# Substitutions in a minibinder against TsaB

The target is bacterial TsaB, the tRNA (adenosine(37)-N6)-threonylcarbamoyltransferase complex dimerization subunit type 1.

Target sequence: MFLFINTSENKKLTAALVSDKRAVLDKINLEINQNHSEKLLPAVEKILKRNKIVLKDLAGVGVAAGPGSFTGVRVGVAATNALGFALDIPVVGVKCEKGKNLIREAFGNFEAGKFSRPAMPVYKI

Starting binder: MKKETREEFRDLFVIALQLLRIGVDAEKVFNYLKAEAERIAGDDDDEQFAVLKAFKKFFEDNGGSDSESDAEDVVDSAEAFEEYLKKNQ

All structures and binding outcomes here are computed predictions, and none has been checked by experiment.

## E8K and K28R

The starting binder is our first reference. Its E8 lies against target R74, and its K28 hydrogen-bonds to the backbone of target A86. What happens with E8K and K28R?

Prediction: The mutant comes out behind. R28 keeps the hydrogen bond, but K8 only grazes R74, and binder D11 and Y32 lose some packing. Repulsion between K8 and R74 is a plausible cause.

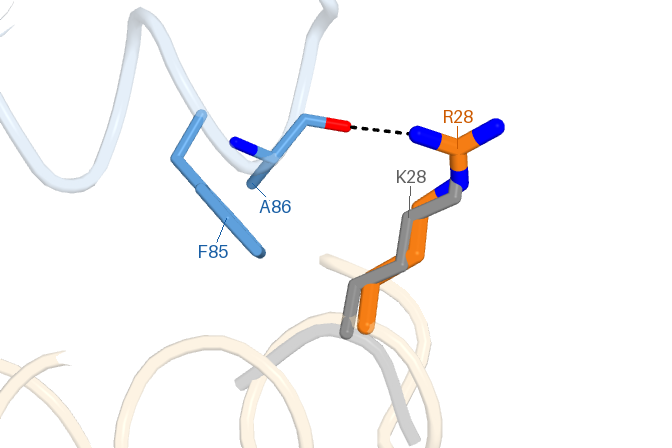
K28R near target F85 and A86, with the old side chain gray, the new one orange and target residues blue. In every panel, a dashed line is a polar contact in that particular model; some don't hold up in repeat predictions, and the text doesn't count them.

## Y32F and E38K

Binder Y32 rests on target N81, A82 and F85 and hydrogen-bonds to the A78 backbone, while binder E38 has no stable target contact. How do Y32F and E38K fare?

Prediction: Predicted binding is improved, and this mutant becomes the reference. F32 keeps the packing without the hydrogen bond, K38 stays off the target, and binder I15 gains target L41. The ring may matter more than its hydroxyl, though either substitution could be responsible.

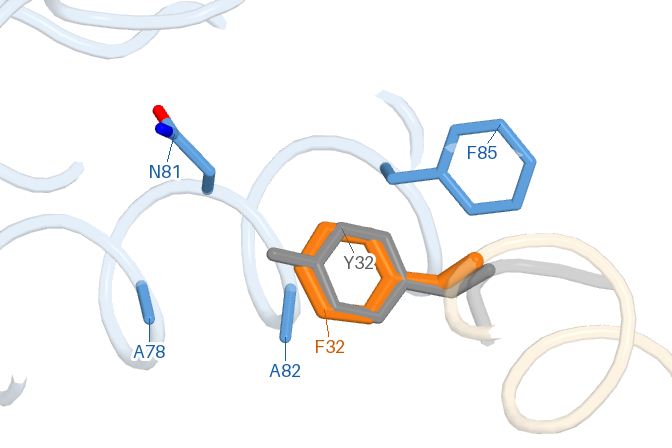
Y32F beside target A78, N81, A82 and F85.

## R10Y and F32Y

Binder R10 forms a salt bridge with target E38, and F32 sits on target N81, A82 and F85. What follows from R10Y with F32Y?

Prediction: The pair is predicted to be deleterious. Y32 regains its hydrogen bond, but Y10 merely brushes target S37 and E38, and binder R21 loses its salt bridge to target E45. The lost charge pairs probably contribute.

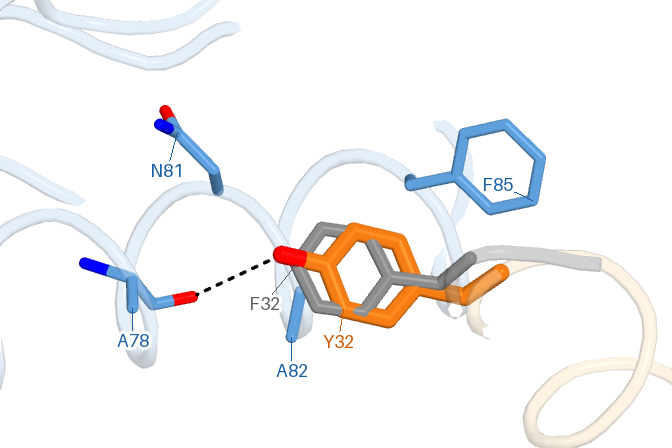
F32Y beside target A78, N81, A82 and F85.

## E8D and D11A

Binder D11 hydrogen-bonds to target S37, touches target V75 and forms a salt bridge with target R74, which E8 also contacts. What do E8D and D11A do?

Prediction: They are expected to reduce affinity. D8 now pairs with R74, but A11 scarcely reaches S37 or V75. The new bridge apparently cannot replace everything D11 supplies.

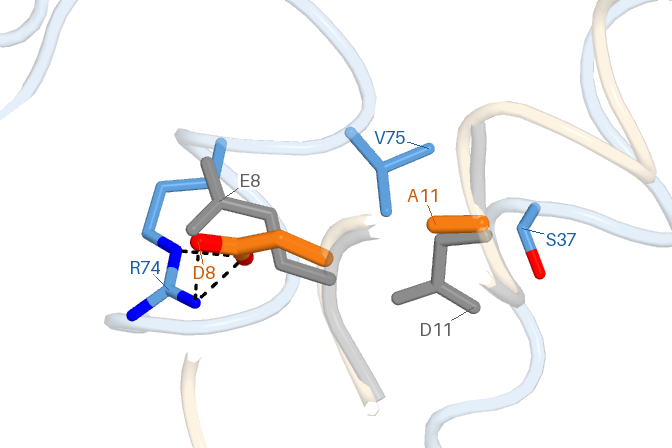
D11A and E8D with target S37, R74 and V75.

## E7I and I22V

Binder E7 grazes target R74, while I22 leans on target E45 and L55. Where do E7I and I22V take us?

Prediction: The mutant is predicted to bind far worse. It cannot be placed on the target with confidence, so there are no contacts to explain the drop or assign it to either substitution.

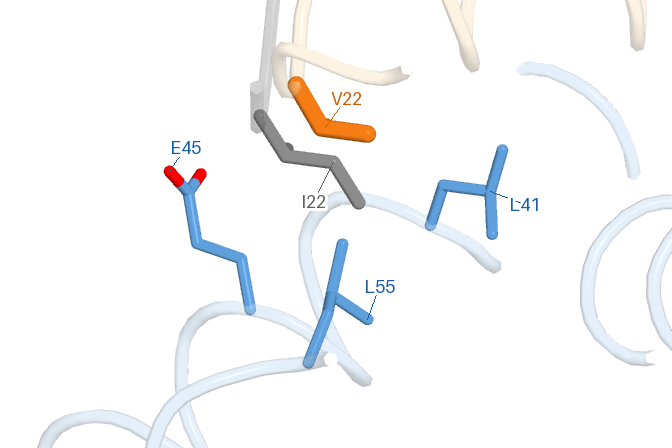
I22V with target L41, E45 and L55.

## V14I and Q18N

Binder V14 touches target S37, and Q18 lies on target L41 and P42 while hydrogen-bonding to the target's E38 backbone. What if V14I adds a carbon and Q18N removes one?

Prediction: This mutant comes out ahead and is the new reference. I14 reaches both S37 and E38, while N18 retains the packing but gives up the hydrogen bond. The first helix may fit more snugly, although the two effects cannot be separated.

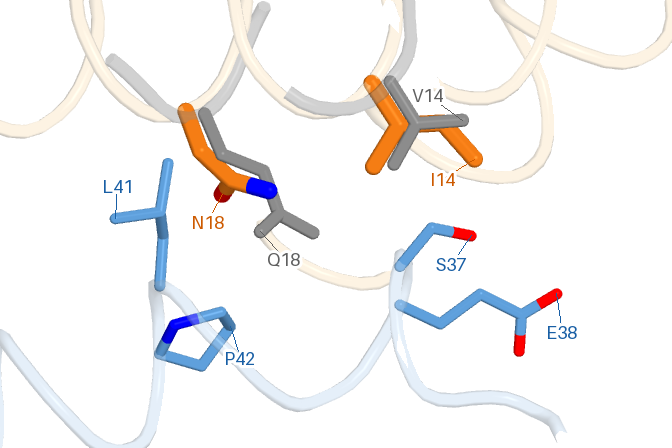
Q18N and V14I along target S37, E38, L41 and P42.

## E4D and D11N

Binder E4 skims target R74, while D11 engages target S37, R74 and V75. How does the interface respond to E4D and D11N?

Prediction: Predicted binding is reduced. D4 makes no lasting contact. N11 preserves the contacts with S37 and V75 but loses the salt bridge, and binder E8 pairs with R74 instead. This suggests that negative charge is useful at position 11.

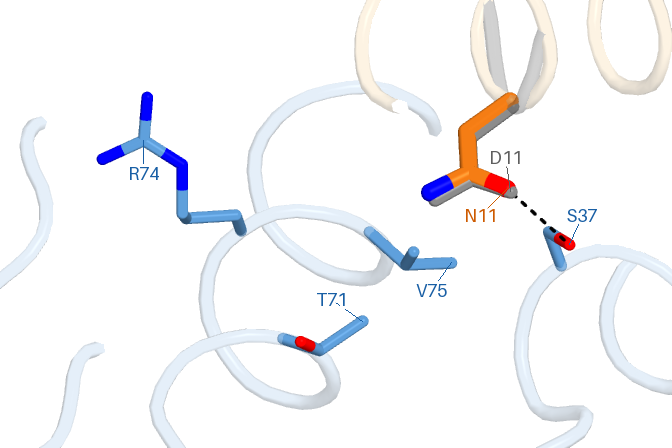
D11N among target S37, T71, R74 and V75.

## E7Q and F32M

Binder E7 hardly meets target R74, and F32 covers target N81, A82 and F85. What should we expect from E7Q and F32M?

Prediction: The mutant is predicted to bind worse. Q7 remains marginal, and M32 keeps A82 and F85 but loses N81. A flexible chain probably covers this patch less well than a flat ring.

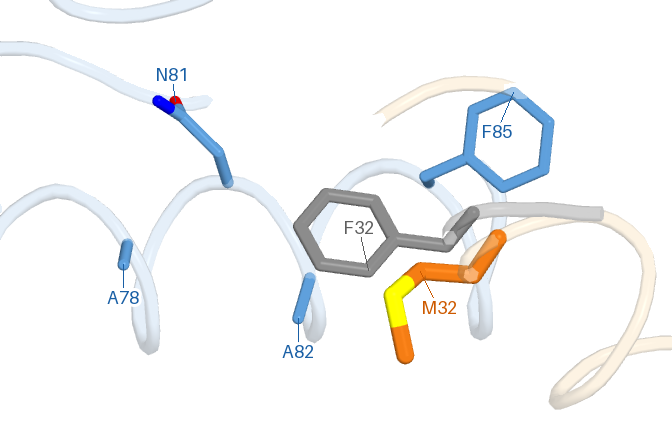
F32M beside target A78, N81, A82 and F85.

## E8Q and F32W

With binder E8 against target R74 and F32 on that same patch, what comes of E8Q and F32W?

Prediction: Predicted binding is essentially unchanged, so the reference stays. Q8 still touches R74, and W32 trades target N81 for A78, suggesting room for a larger ring. Binder D11 loses its salt bridge, so that contact appears dispensable in some settings.

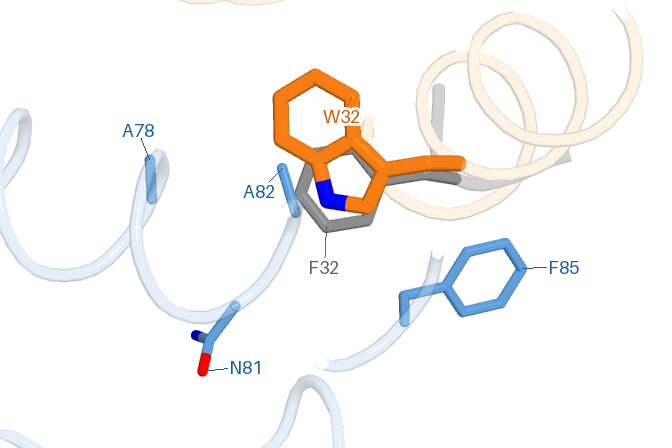
F32W beside target A78, N81, A82 and F85.

## K28I and E68R

Binder K28 rests on target A86, while E68 sits in a loop without a stable target contact. Do K28I and E68R shift the balance?

Prediction: The pair is predicted to be neutral and is not kept. I28 touches target F85 and A86, and R68 finds no partner. Binder V24 gains A86 as binder L19 loses target L83, so the changes may cancel.

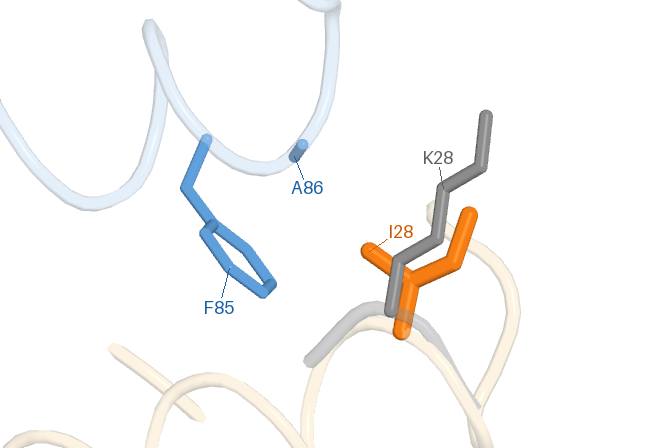
K28I near target F85 and A86.

## D11E and F32Y

Binder D11 meets target S37, R74 and V75, and F32 meets target N81, A82 and F85. What is the effect of D11E with F32Y?

Prediction: The mutant falls behind the reference. E11 keeps R74 and V75 but loses S37, while Y32 adds its hydrogen bond to the target's A78 backbone. Either the lost S37 contact or the cost of burying a hydroxyl could be responsible.

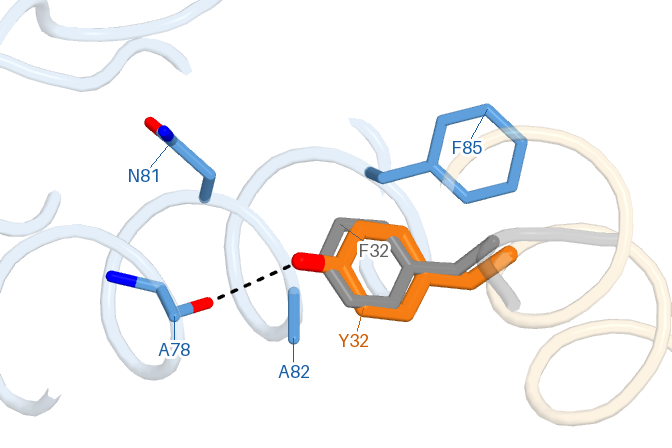
F32Y with target A78, N81, A82 and F85.

## I22M and V24A

Binder I22 contacts target E45 and L55, and V24, in the following loop, brushes target L55 and A86. How do I22M and V24A compare?

Prediction: They are expected to enhance affinity, and both enter the reference. M22 adds target L41 and V44, A24 stays peripheral, and binder L19 gains target A82. Methionine's long, unbranched chain likely reaches farther into this hydrophobic patch, though V24A may also help.

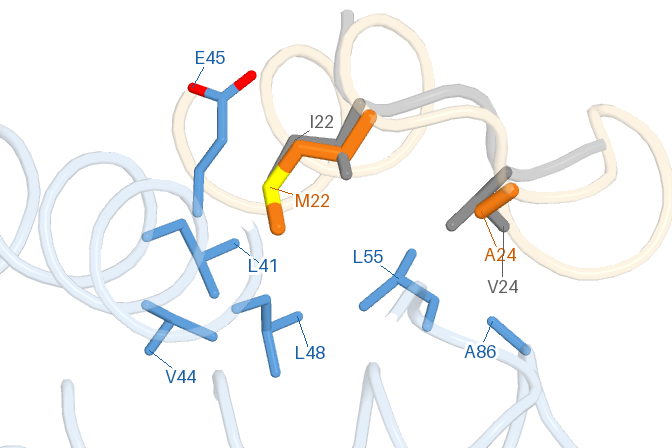
I22M and V24A among target L41, V44, E45, L48, L55 and A86.

## E8D and L19F

Binder E8 touches target R74, and L19 nestles among target L41, A82 and L83. What would E8D and L19F change?

Prediction: Predicted binding is sharply reduced. F19 has the same partners, but binder N18 loses target P42 and binder M22 loses L41. D8 takes over the R74 salt bridge from binder D11. The bulky ring may wedge the helix away, although E8D also appeared in an earlier losing mutant.

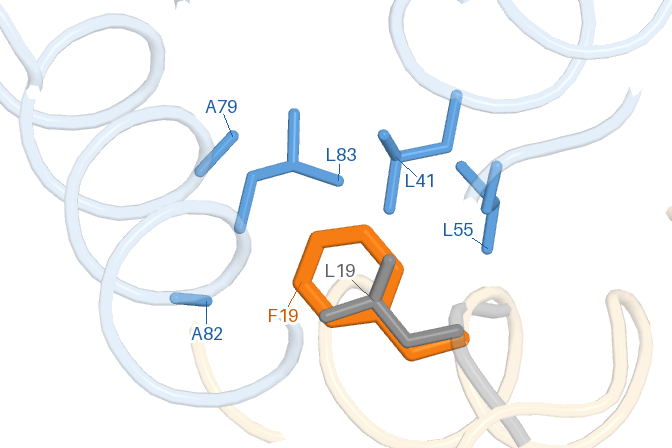
L19F among target L41, L55, A79, A82 and L83.

## N31E and N62F

Binder N31 now only grazes target F85, and N62, in the third helix, has no stable target contact. What about N31E and N62F?

Prediction: This mutant is predicted to bind better and becomes the reference. E31 settles against F85, F62 stays off the target, and binder E8 gains a salt bridge with target R74. Glutamate's extra length may supply the packing, but an indirect effect of F62 is possible.

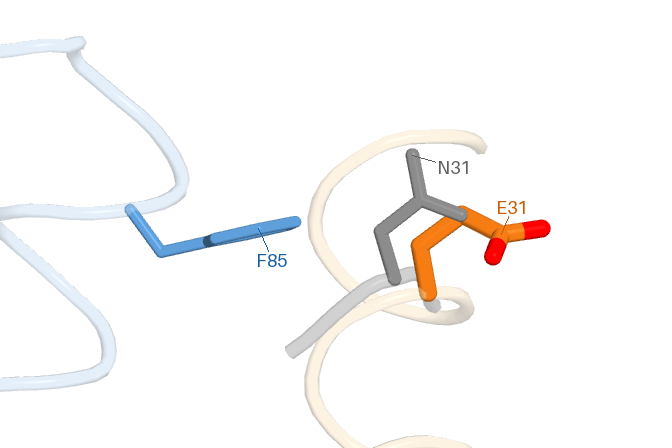
N31E next to target F85.

## E4W and M22Y

Binder E4 skims target R74, while M22 spans target L41, V44, E45 and L55. How do the aromatic substitutions E4W and M22Y fare?

Prediction: The mutant comes out far behind. W4 remains marginal, while Y22 gains target P42 but loses V44 and L55. The salt bridge from binder R21 to target E45 also goes, amid other shifts in packing. A rigid ring seems unable to follow methionine's path.

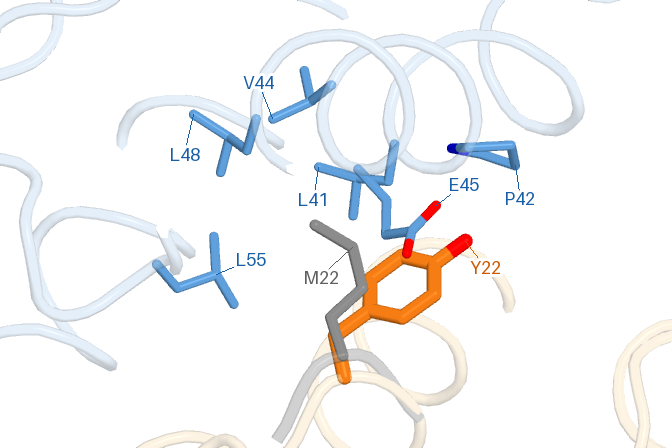
M22Y among target L41, P42, V44, E45, L48 and L55.

## E4Q and L12I

Binder E4 and L12 make glancing contact with target R74 and A78, respectively. What results from E4Q and L12I?

Prediction: Expected affinity is about the same, and the reference stands. Q4 has no lasting contact, I12 still just brushes A78, and binder F32 loses target N81. Both positions are probably too peripheral for such mild changes to register.

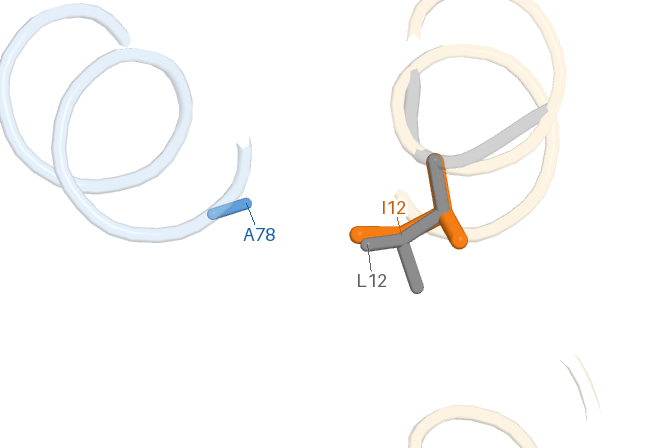
L12I next to target A78.

## D11E and V75L

Binder D11 engages target S37, R74 and V75, while the binder's own V75 touches target E38. What do D11E and V75L bring?

Prediction: The pair is predicted to be neutral and is not carried forward. E11 keeps the packing and salt bridge without the S37 hydrogen bond, L75 still touches E38, and binder E8 loses its bridge to R74. Glutamate thus seems tolerable here, which casts suspicion on F32Y in the earlier pairing.

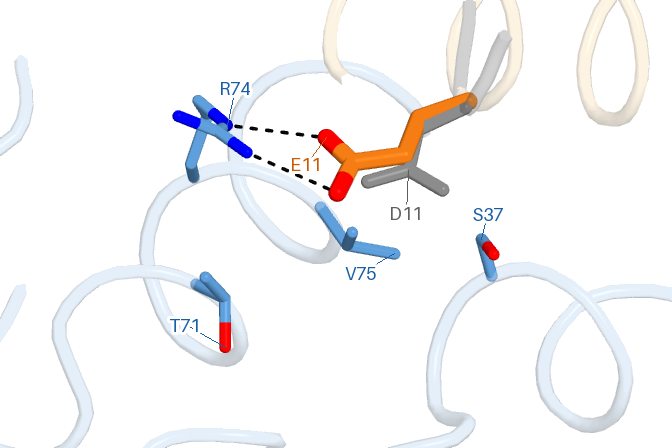
D11E among target S37, T71, R74 and V75.

## What TsaB wants from a binder

The best design carries V14I, Q18N, I22M, V24A, N31E, Y32F, E38K and N62F. It is predicted to bind far better than the start, with a confidently modelled interface.

Final sequence: MKKETREEFRDLFIIALNLLRMGADAEKVFEFLKAEAKRIAGDDDDEQFAVLKAFKKFFEDFGGSDSESDAEDVVDSAEAFEEYLKKNQ

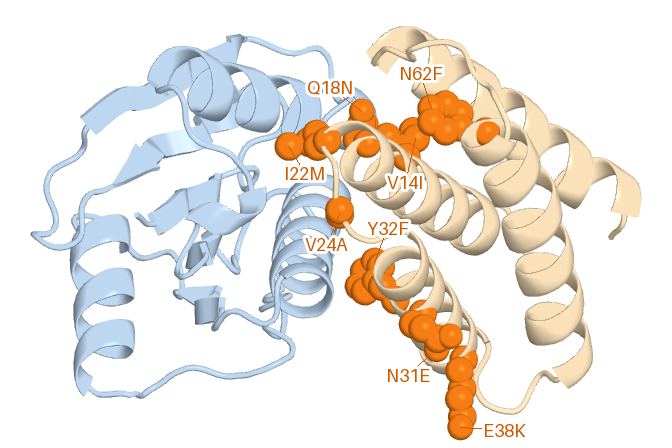
The final complex, with the target pale blue, the binder pale orange and side chains that differ from the start as orange spheres.

The predictions favor an aliphatic face on the binder's first helix: I14 against target S37 and E38, I15 against L41, A78 and A79, L19 against L41, A82 and L83, and a flexible M22 reaching V44 and L55. A compact N18 lies over target L41 and P42. On the second helix, they favor phenylalanine at 32, with tryptophan apparently tolerated, and E31 beside it on target F85.

Around this core, they favor complementary charges: an acid at binder position 11, supported by E8, facing target R74, and binder R10 and R21 facing target E38 and E45.

They disfavor lysine at 8, alanine or asparagine at 11, aromatic rings at 10, 19 or 22, valine at 22, and methionine or tyrosine at 32. Because the substitutions come in pairs, each of these preferences remains an inference.